Target, a bacterial thioredoxin: MATVEVTAENFNDTVREGTVLLDFWAEWCGPCKQFGPTFEAASEQHPDITFGKIDTEAEGELAQSFQIMSIPTLMIFRDGIRIYESAGALPPAALEDLITQAKALDMDEVRRKIAEQEAQN

Starting minibinder: EELIEVYRRVGPNYYVILLVYRDRRGRYRAILEVYPRDGEMYISVEFIFRDGRADYEEMLENYLRRNRDLFDYLFGR

A model of the two together, with the target as the first chain:
């Protein structure tokens, strides 16, 4: 209901700003069927966050570009920066806690660390 | 579909079981289940296969390594 379909065409615009959670899934995936309802329920509890679903069968090249090897895979972006990735159908309490941590993350600190790494390369 | 291989790894506060199935068409499915030490299955995931048989033990080790931070958070390692 509150989730949106994410494809290679809208991916960059989708993750560019704000907090974005992505669920990489496939119709044949049993654990994905367990996680889907949890992800959708969270989308209704957090209207300030974008919840996107990526069908790895329809978007194979996009999934390959992120080296998705198992599903469901959850990715979290803040302002276009991937801050989290894990594979596994999470229980609702674990997903809610990750959302809380993602929203509390100090993005000025994250950007400063990224800039330091790029200066060293 | 038939269960043909099982792999297990045990940590201090959790354990994992990788279950490998083969269907009647000879296609493989690999499902990993993660359990807290004293409870019900907590996390499950299914691996993506492109070329049939794989080194399942290596897949298990790679999964655990890539998701170490999640497990440390959830299970207190």
């Amino acid at each position: 209901m509150a989730t949106v379909e994410v494809t290679a065409e809208n991916f960059n615009d989708t993750v560019r700003e704000g907090t974005v959670l992505l669920d990489f899934w496939a119709e044949w995936c049993g654990p994905c069927k367990q996680f889907g309802p949890t992800f959708e329920a969270a989308s209704e509890q957090h209207p300030d966050i974008t919840f996107g679903k990526i069908d790895t069968e329809a978007e194979g090249e996009l999934a390959q570009s992120f080296q998705i090897m198992s599903i469901p895979t959850l990715m979290i972006f803040r302002d276009g920066i991937r801050i989290y990735e894990s594979a596994g159908a999470l229980p609702p309490a674990a997903l809610e806690d990750l959302i809380t941590q993602a929203k509390a993350l100090d993005m000025d600190e994250v950007r400063r660390k990224i800039a330091e790494q790029e200066a060293q390369n | 579909e038939e269960l043909i291989e099982v792999y297990r790894r045990v940590g201090p506060n959790y354990y994992v079981i990788l279950l490998v199935y083969r269907d009647r068409r000879g296609r493989y499915r690999a499902i990993l289940e993660v359990y807290p030490r004293d409870g019900e299955m907590y996390i499950s995931v299914e691996f993506i296969f492109r070329d049939g048989r794989a080194d399942y033990e290596e897949m298990l080790e790679n999964y655990l390594r890539r998701n170490r931070d999640l497990f440390d958070y959830l299970f207190g390692r």

The site combines the target's active-site region (W28 to P31), its loop from Q67 to P72, a stretch from Y84 to P91, and the helix carrying A94, D97 and L98. The binder lays a strand across it, with S44, E46 and the adjoining loop residue I48 making backbone hydrogen bonds to target A89, I71 and M69. A binder helix sits alongside, contacting the target from E85 to D97.

All structures and binding outcomes here are computed predictions, not measurements. Each mutant is built on the working design, the best so far, and compared with it. Mutations are always in the binder.

## Mutant 1

Problem: Is F47G + R50Y predicted to strengthen or weaken binding?

Solution: It is predicted to weaken it greatly. Strand residue F47 rests against target S70, which glycine only grazes. In the following loop, Y50 gains packing on target Q64 and a hydrogen bond to the I68 backbone. Losing the ring may outweigh these gains, but the two mutations cannot be separated here.

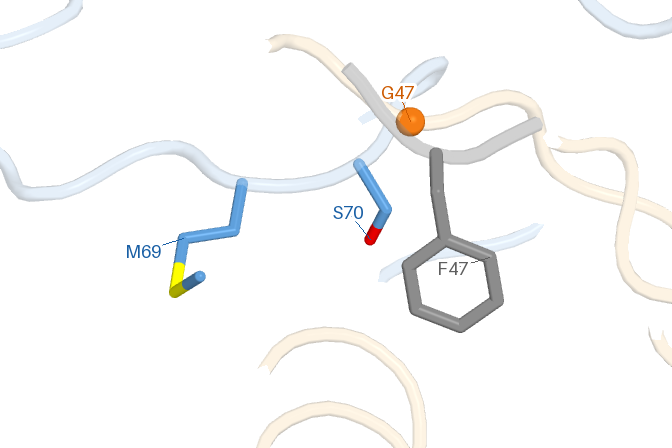
F47G near target M69 and S70, with the old side chain gray, the new one orange and target residues blue. These views use one predicted model apiece and draw its polar contacts as dashes; the text follows the consensus of the predictions, so the two can differ.

## Mutant 2

Problem: If E46R were made, would predicted binding suffer?

Solution: Yes, severely. E46 lies against target W28, C29 and P31 and hydrogen-bonds to the G30 backbone. With arginine, the model finds no reliable placement for the binder. A longer, positive side chain probably suits this spot poorly, as backbone NH groups at the start of a helix favor negative charge.

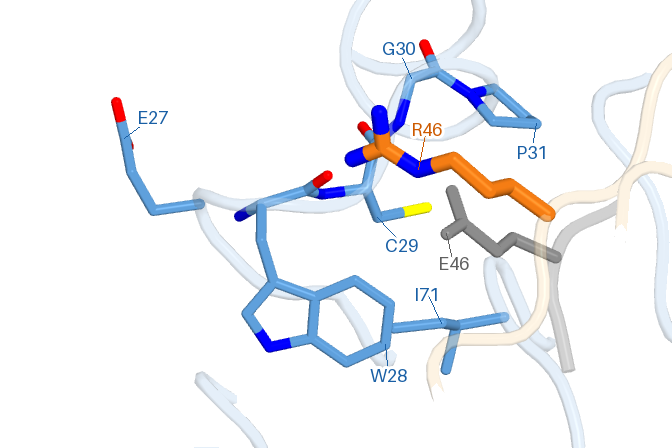
E46R, laid onto the earlier design's pose, with target E27 to P31 and I71.

## Mutant 3

Problem: In the model, does Y42G + I48L tighten or loosen the complex?

Solution: It loosens the modelled complex considerably. L48 keeps isoleucine's contacts with target W28, I68, M69 and I71. Glycine gives up the packing of Y42 on target P91, although binder M41 moves in. A more flexible strand could be the cause, but neither mutation is tested alone.

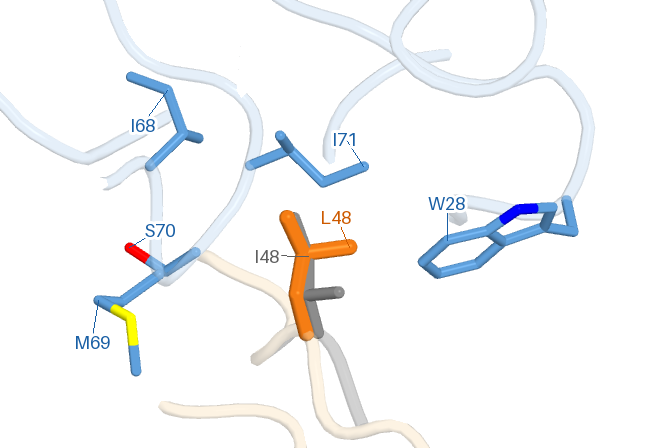
I48L with target W28 and I68 to I71.

## Mutant 4

Problem: Is F47L predicted to strengthen or weaken binding?

Solution: It is predicted to weaken it. Leucine only brushes target M69 and S70, and binder I48 leaves target W28 for S70. New contacts elsewhere, with target P31 and Y84, do not compensate. The flat ring seems to cover S70 better than a branched side chain does.

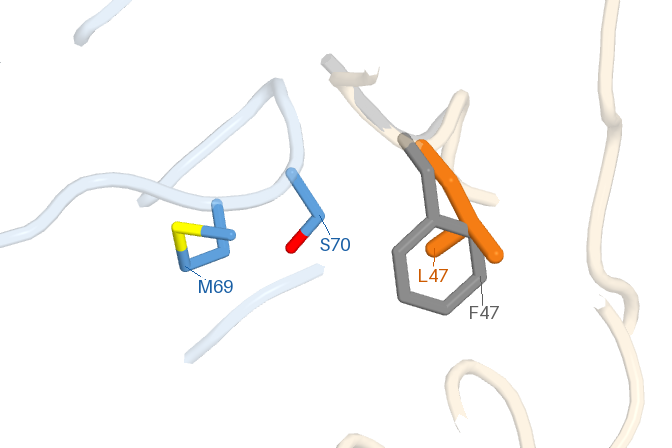
F47L beside target M69 and S70.

## Mutant 5

Problem: If Y73M were made, would predicted binding suffer?

Solution: No, it would improve. On the binder helix, Y73 touches and hydrogen-bonds to target D97, whereas methionine settles against target L98. A flexible, nonpolar contact is plausibly worth more here than a hydrogen bond that competes with water. Y73M joins the working design.

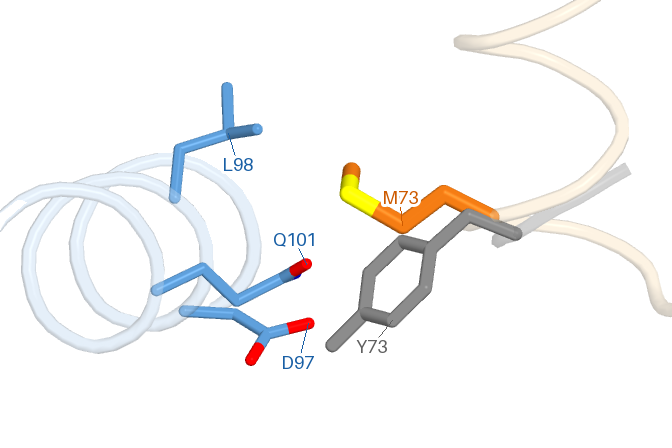
Y73M with target D97, L98 and Q101.

## Mutant 6

Problem: In the model, does E46N + N67K tighten or loosen the complex?

Solution: It loosens the modelled complex greatly, leaving no dependable pose. The mutations remove the glutamate at the target's active site and the helix asparagine that hydrogen-bonds to the target A87 backbone. Either loss could be responsible.

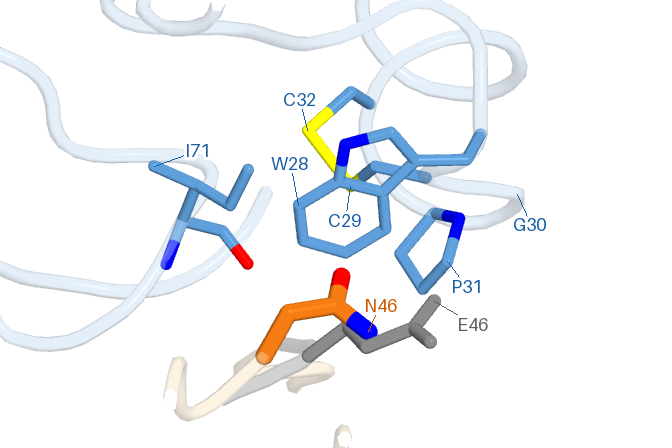
E46N with target W28 to C32 and I71.

## Mutant 7

Problem: With M73 in place, is F47L predicted to strengthen or weaken binding?

Solution: It is predicted to weaken it, this time sharply. Leucine again makes little contact with target S70, and binder I48 again leaves target W28. Binder M41 also replaces Y42 against target P91. The repeated shift at I48 suggests that F47 helps position its neighbor.

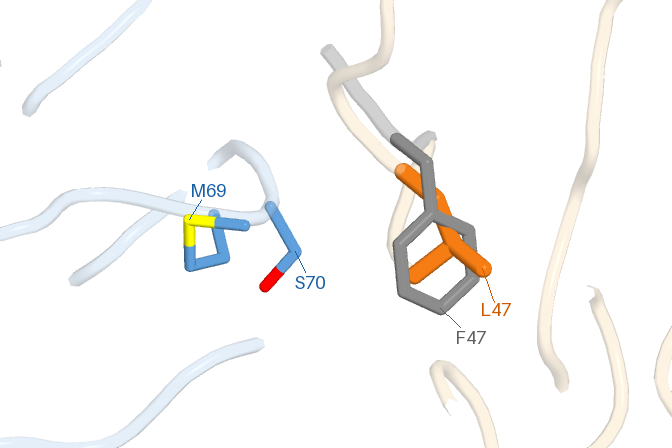
F47L next to target M69 and S70.

## Mutant 8

Problem: If M41H + L74R were made, would predicted binding suffer?

Solution: Yes, badly. Loop residue M41 hardly meets the target, while histidine takes over target P91 from binder Y42. On the helix, R74 only skims target L90, P91 and A94, and L74 also made little contact. Binder N67 loses its hydrogen bond to target A87, and binder L70 leaves target L90. The helix may be unsettled, though by which mutation is unclear.

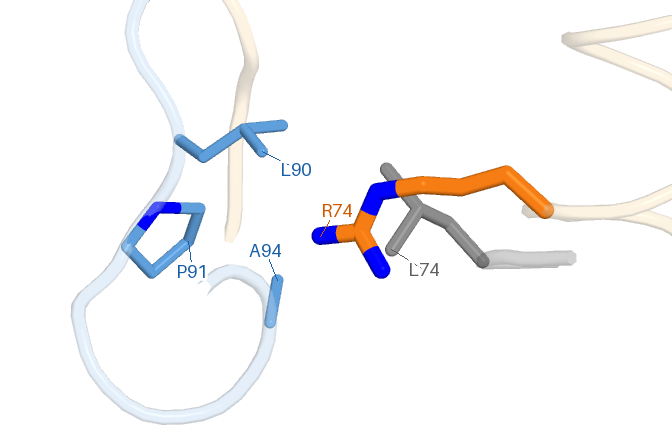
L74R near target L90, P91 and A94.

## Mutant 9

Problem: In the model, does Y63F tighten or loosen the complex?

Solution: It loosens the modelled complex markedly. The ring of this helix residue still sits on target A87, but without the hydroxyl it cannot hydrogen-bond to that residue's backbone. Binder V45 also loses contact with target I71. The hydroxyl appears to be an important anchor.

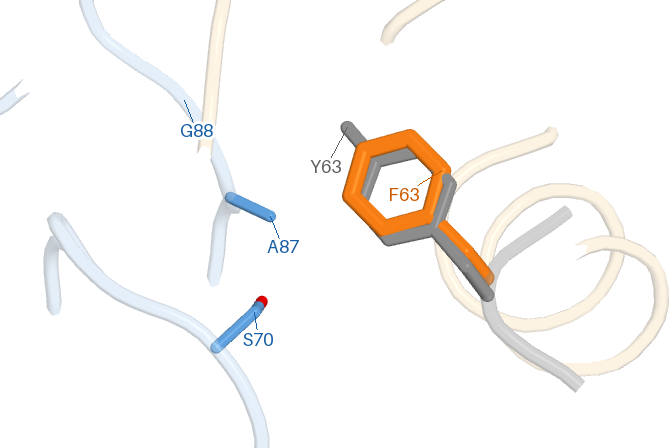
Y63F with target S70, A87 and G88.

## Mutant 10

Problem: Is F49P predicted to strengthen or weaken binding?

Solution: It is predicted to strengthen it. Loop residue F49 has no lasting target contact, whereas proline lies against target W28. Proline stacks well on aromatic rings and may also stiffen the loop. That apparently outweighs the contacts lost between binder I48 and target I68 and I71, and the hydrogen bond lost between binder R66 and target Q67. F49P is carried forward.

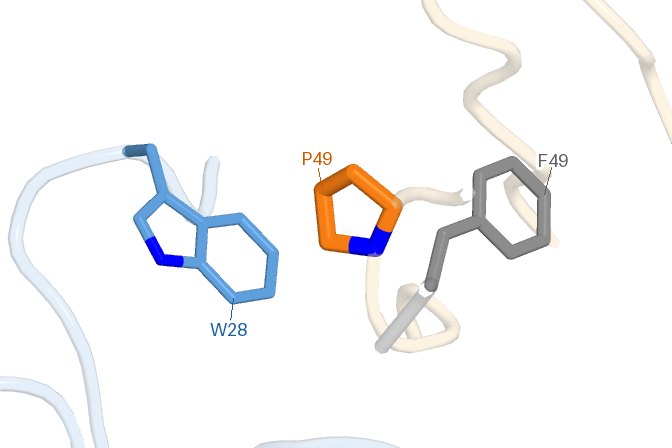
F49P beside target W28.

## Mutant 11

Problem: If V45A were made, would predicted binding suffer?

Solution: Yes, it would. From the middle of the strand, V45 nestles among target S70, I71, A87 and G88. Alanine makes only glancing contacts and probably leaves the space underfilled. A salt bridge gained between binder R66 and target E85 does not make up for it.

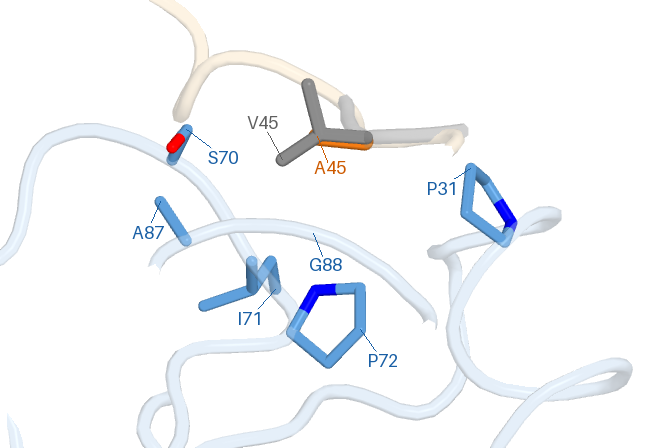
V45A among target P31, S70 to P72, A87 and G88.

## Mutant 12

Problem: In the model, does L19Y + Y42I tighten or loosen the complex?

Solution: It tightens the modelled complex. Position 19, on another strand, makes no consistent target contact either way, and I42 touches target P91 less than tyrosine did. Elsewhere, binder I48 regains target I71 and binder M73 reaches target A94, while binder E46 loses target C29. The benefit may be indirect, and neither mutation can be credited alone. Both enter the working design.

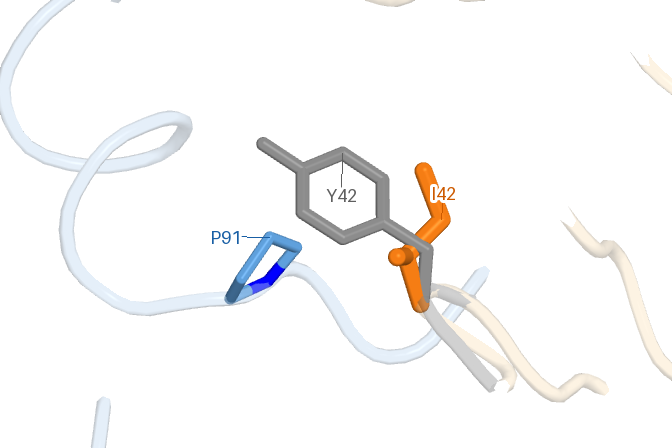
Y42I near target P91.

## Mutant 13

Problem: Is E46Y predicted to strengthen or weaken binding?

Solution: It is predicted to weaken it greatly. Tyrosine keeps the glutamate's contacts with target W28 and P31 and the backbone bond to I71. However, target W28 loses both the packing of binder I48 and a hydrogen bond from binder R29 to its backbone. The ring may crowd these neighbors, and the lost charge may matter too.

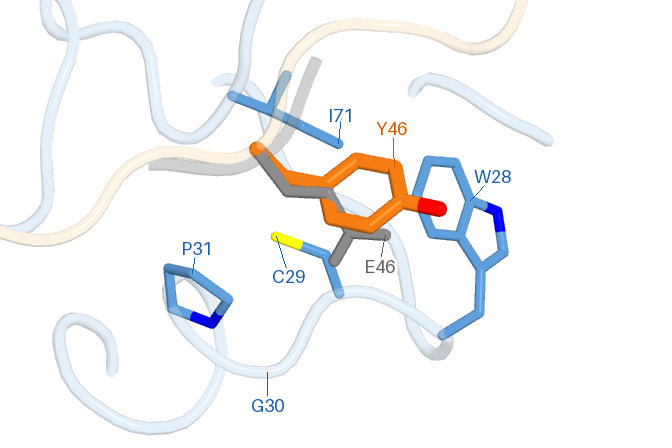
E46Y with target W28 to P31 and I71.

## Mutant 14

Problem: If E46W were made, would predicted binding suffer?

Solution: Yes, heavily. Tryptophan touches more of the target, adding C29 and G30, but the hydrogen bonds from binder R29 to target W28 and from binder S44 to target Q34 disappear. As with tyrosine, extra bulk seems a poor trade for the acid and the polar contacts around it.

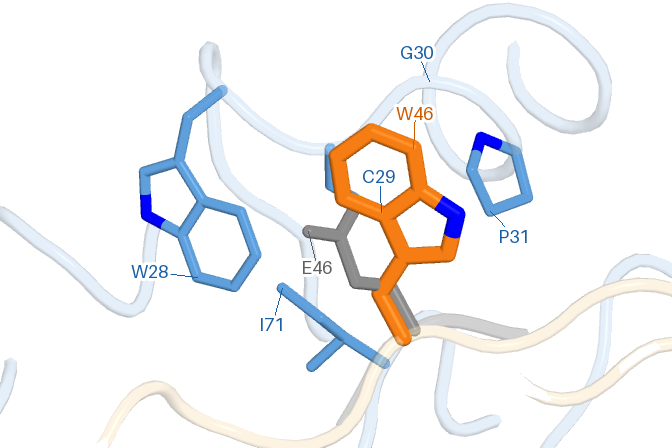
E46W with target W28 to P31 and I71.

## Mutant 15

Problem: In the model, does R66M tighten or loosen the complex?

Solution: Neither; predicted binding stays about the same. Helix residue R66 now only grazes target Q67, M69 and E85, and methionine makes no persistent contact. The salt bridge to E85 seen in some earlier designs therefore looks dispensable. The working design keeps R66.

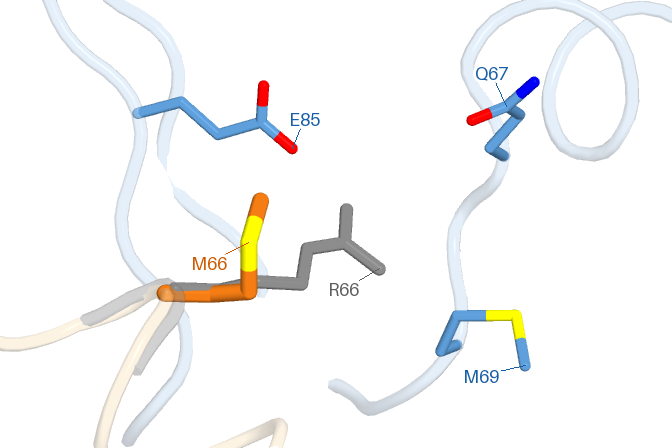
R66M near target Q67, M69 and E85.

## Mutant 16

Problem: Is F47E predicted to strengthen or weaken binding?

Solution: It is predicted to weaken it substantially. Glutamate scarcely reaches target S70, and binder R29 loses its hydrogen bond to target W28. Like glycine and leucine, glutamate lacks the broad ring that this position seems to need.

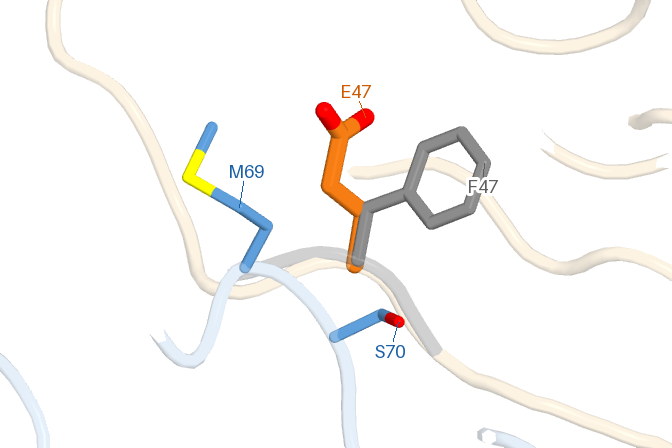
F47E beside target M69 and S70.

## Mutant 17

Problem: If V45Y were made, would predicted binding suffer?

Solution: Yes, drastically, and the model cannot place the binder with confidence. Tyrosine is probably too large for the space valine fills among target S70, I71, A87 and G88. Together with the alanine result, this suggests a narrow size preference.

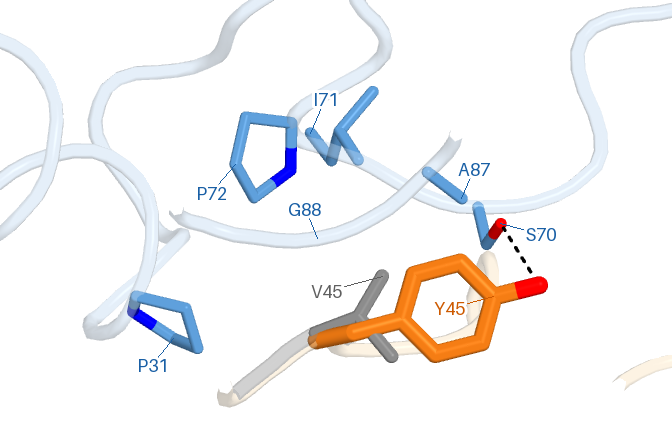
V45Y with target P31, S70 to P72, A87 and G88.

## What the predictions favor

The best design is mutant 12, which carries L19Y + Y42I + F49P + Y73M. It is predicted to bind far better than the start, with a confidently modelled interface.

Final sequence: EELIEVYRRVGPNYYVILYVYRDRRGRYRAILEVYPRDGEMIISVEFIPRDGRADYEEMLENYLRRNRDLFDMLFGR

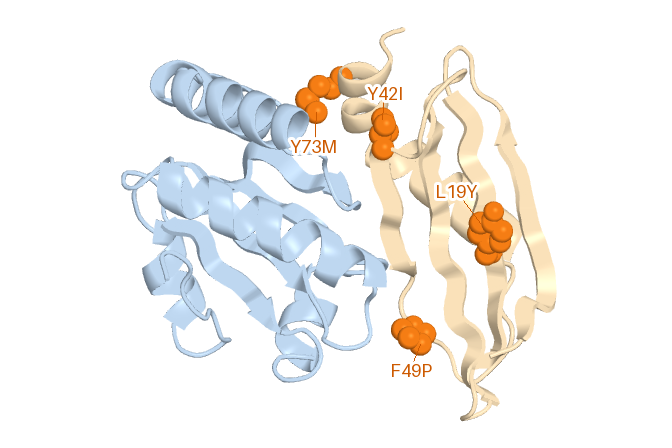
The final complex, with the target pale blue, the binder pale orange and side chains that differ from the start as orange spheres.

The predictions favor a binder strand that pairs with the backbone of target M69, I71 and A89. Along it, binder position 45 wants a compact, branched side chain such as valine, 46 a glutamate beside target W28 and P31, and 47 an aromatic ring over target S70. In the adjoining loop, nonpolar I48 and P49 cover target W28. Binder I43, S44 and R29 add contacts but are not tested directly.

On the binder helix, the model favors the Y63 hydroxyl, which joins N67 in bonding to the target A87 backbone, and methionine at 73 against target A94 and L98. Binder L70 covers target S86 and L90, while position 66 appears tolerant.

The changes to avoid are shrinking or greatly enlarging V45, putting a positive or bulky residue at 46, and removing the F47 ring or the Y63 hydroxyl. Added contacts tend not to pay in these predictions when they come at the cost of the hydrogen bonds around target W28 and A87.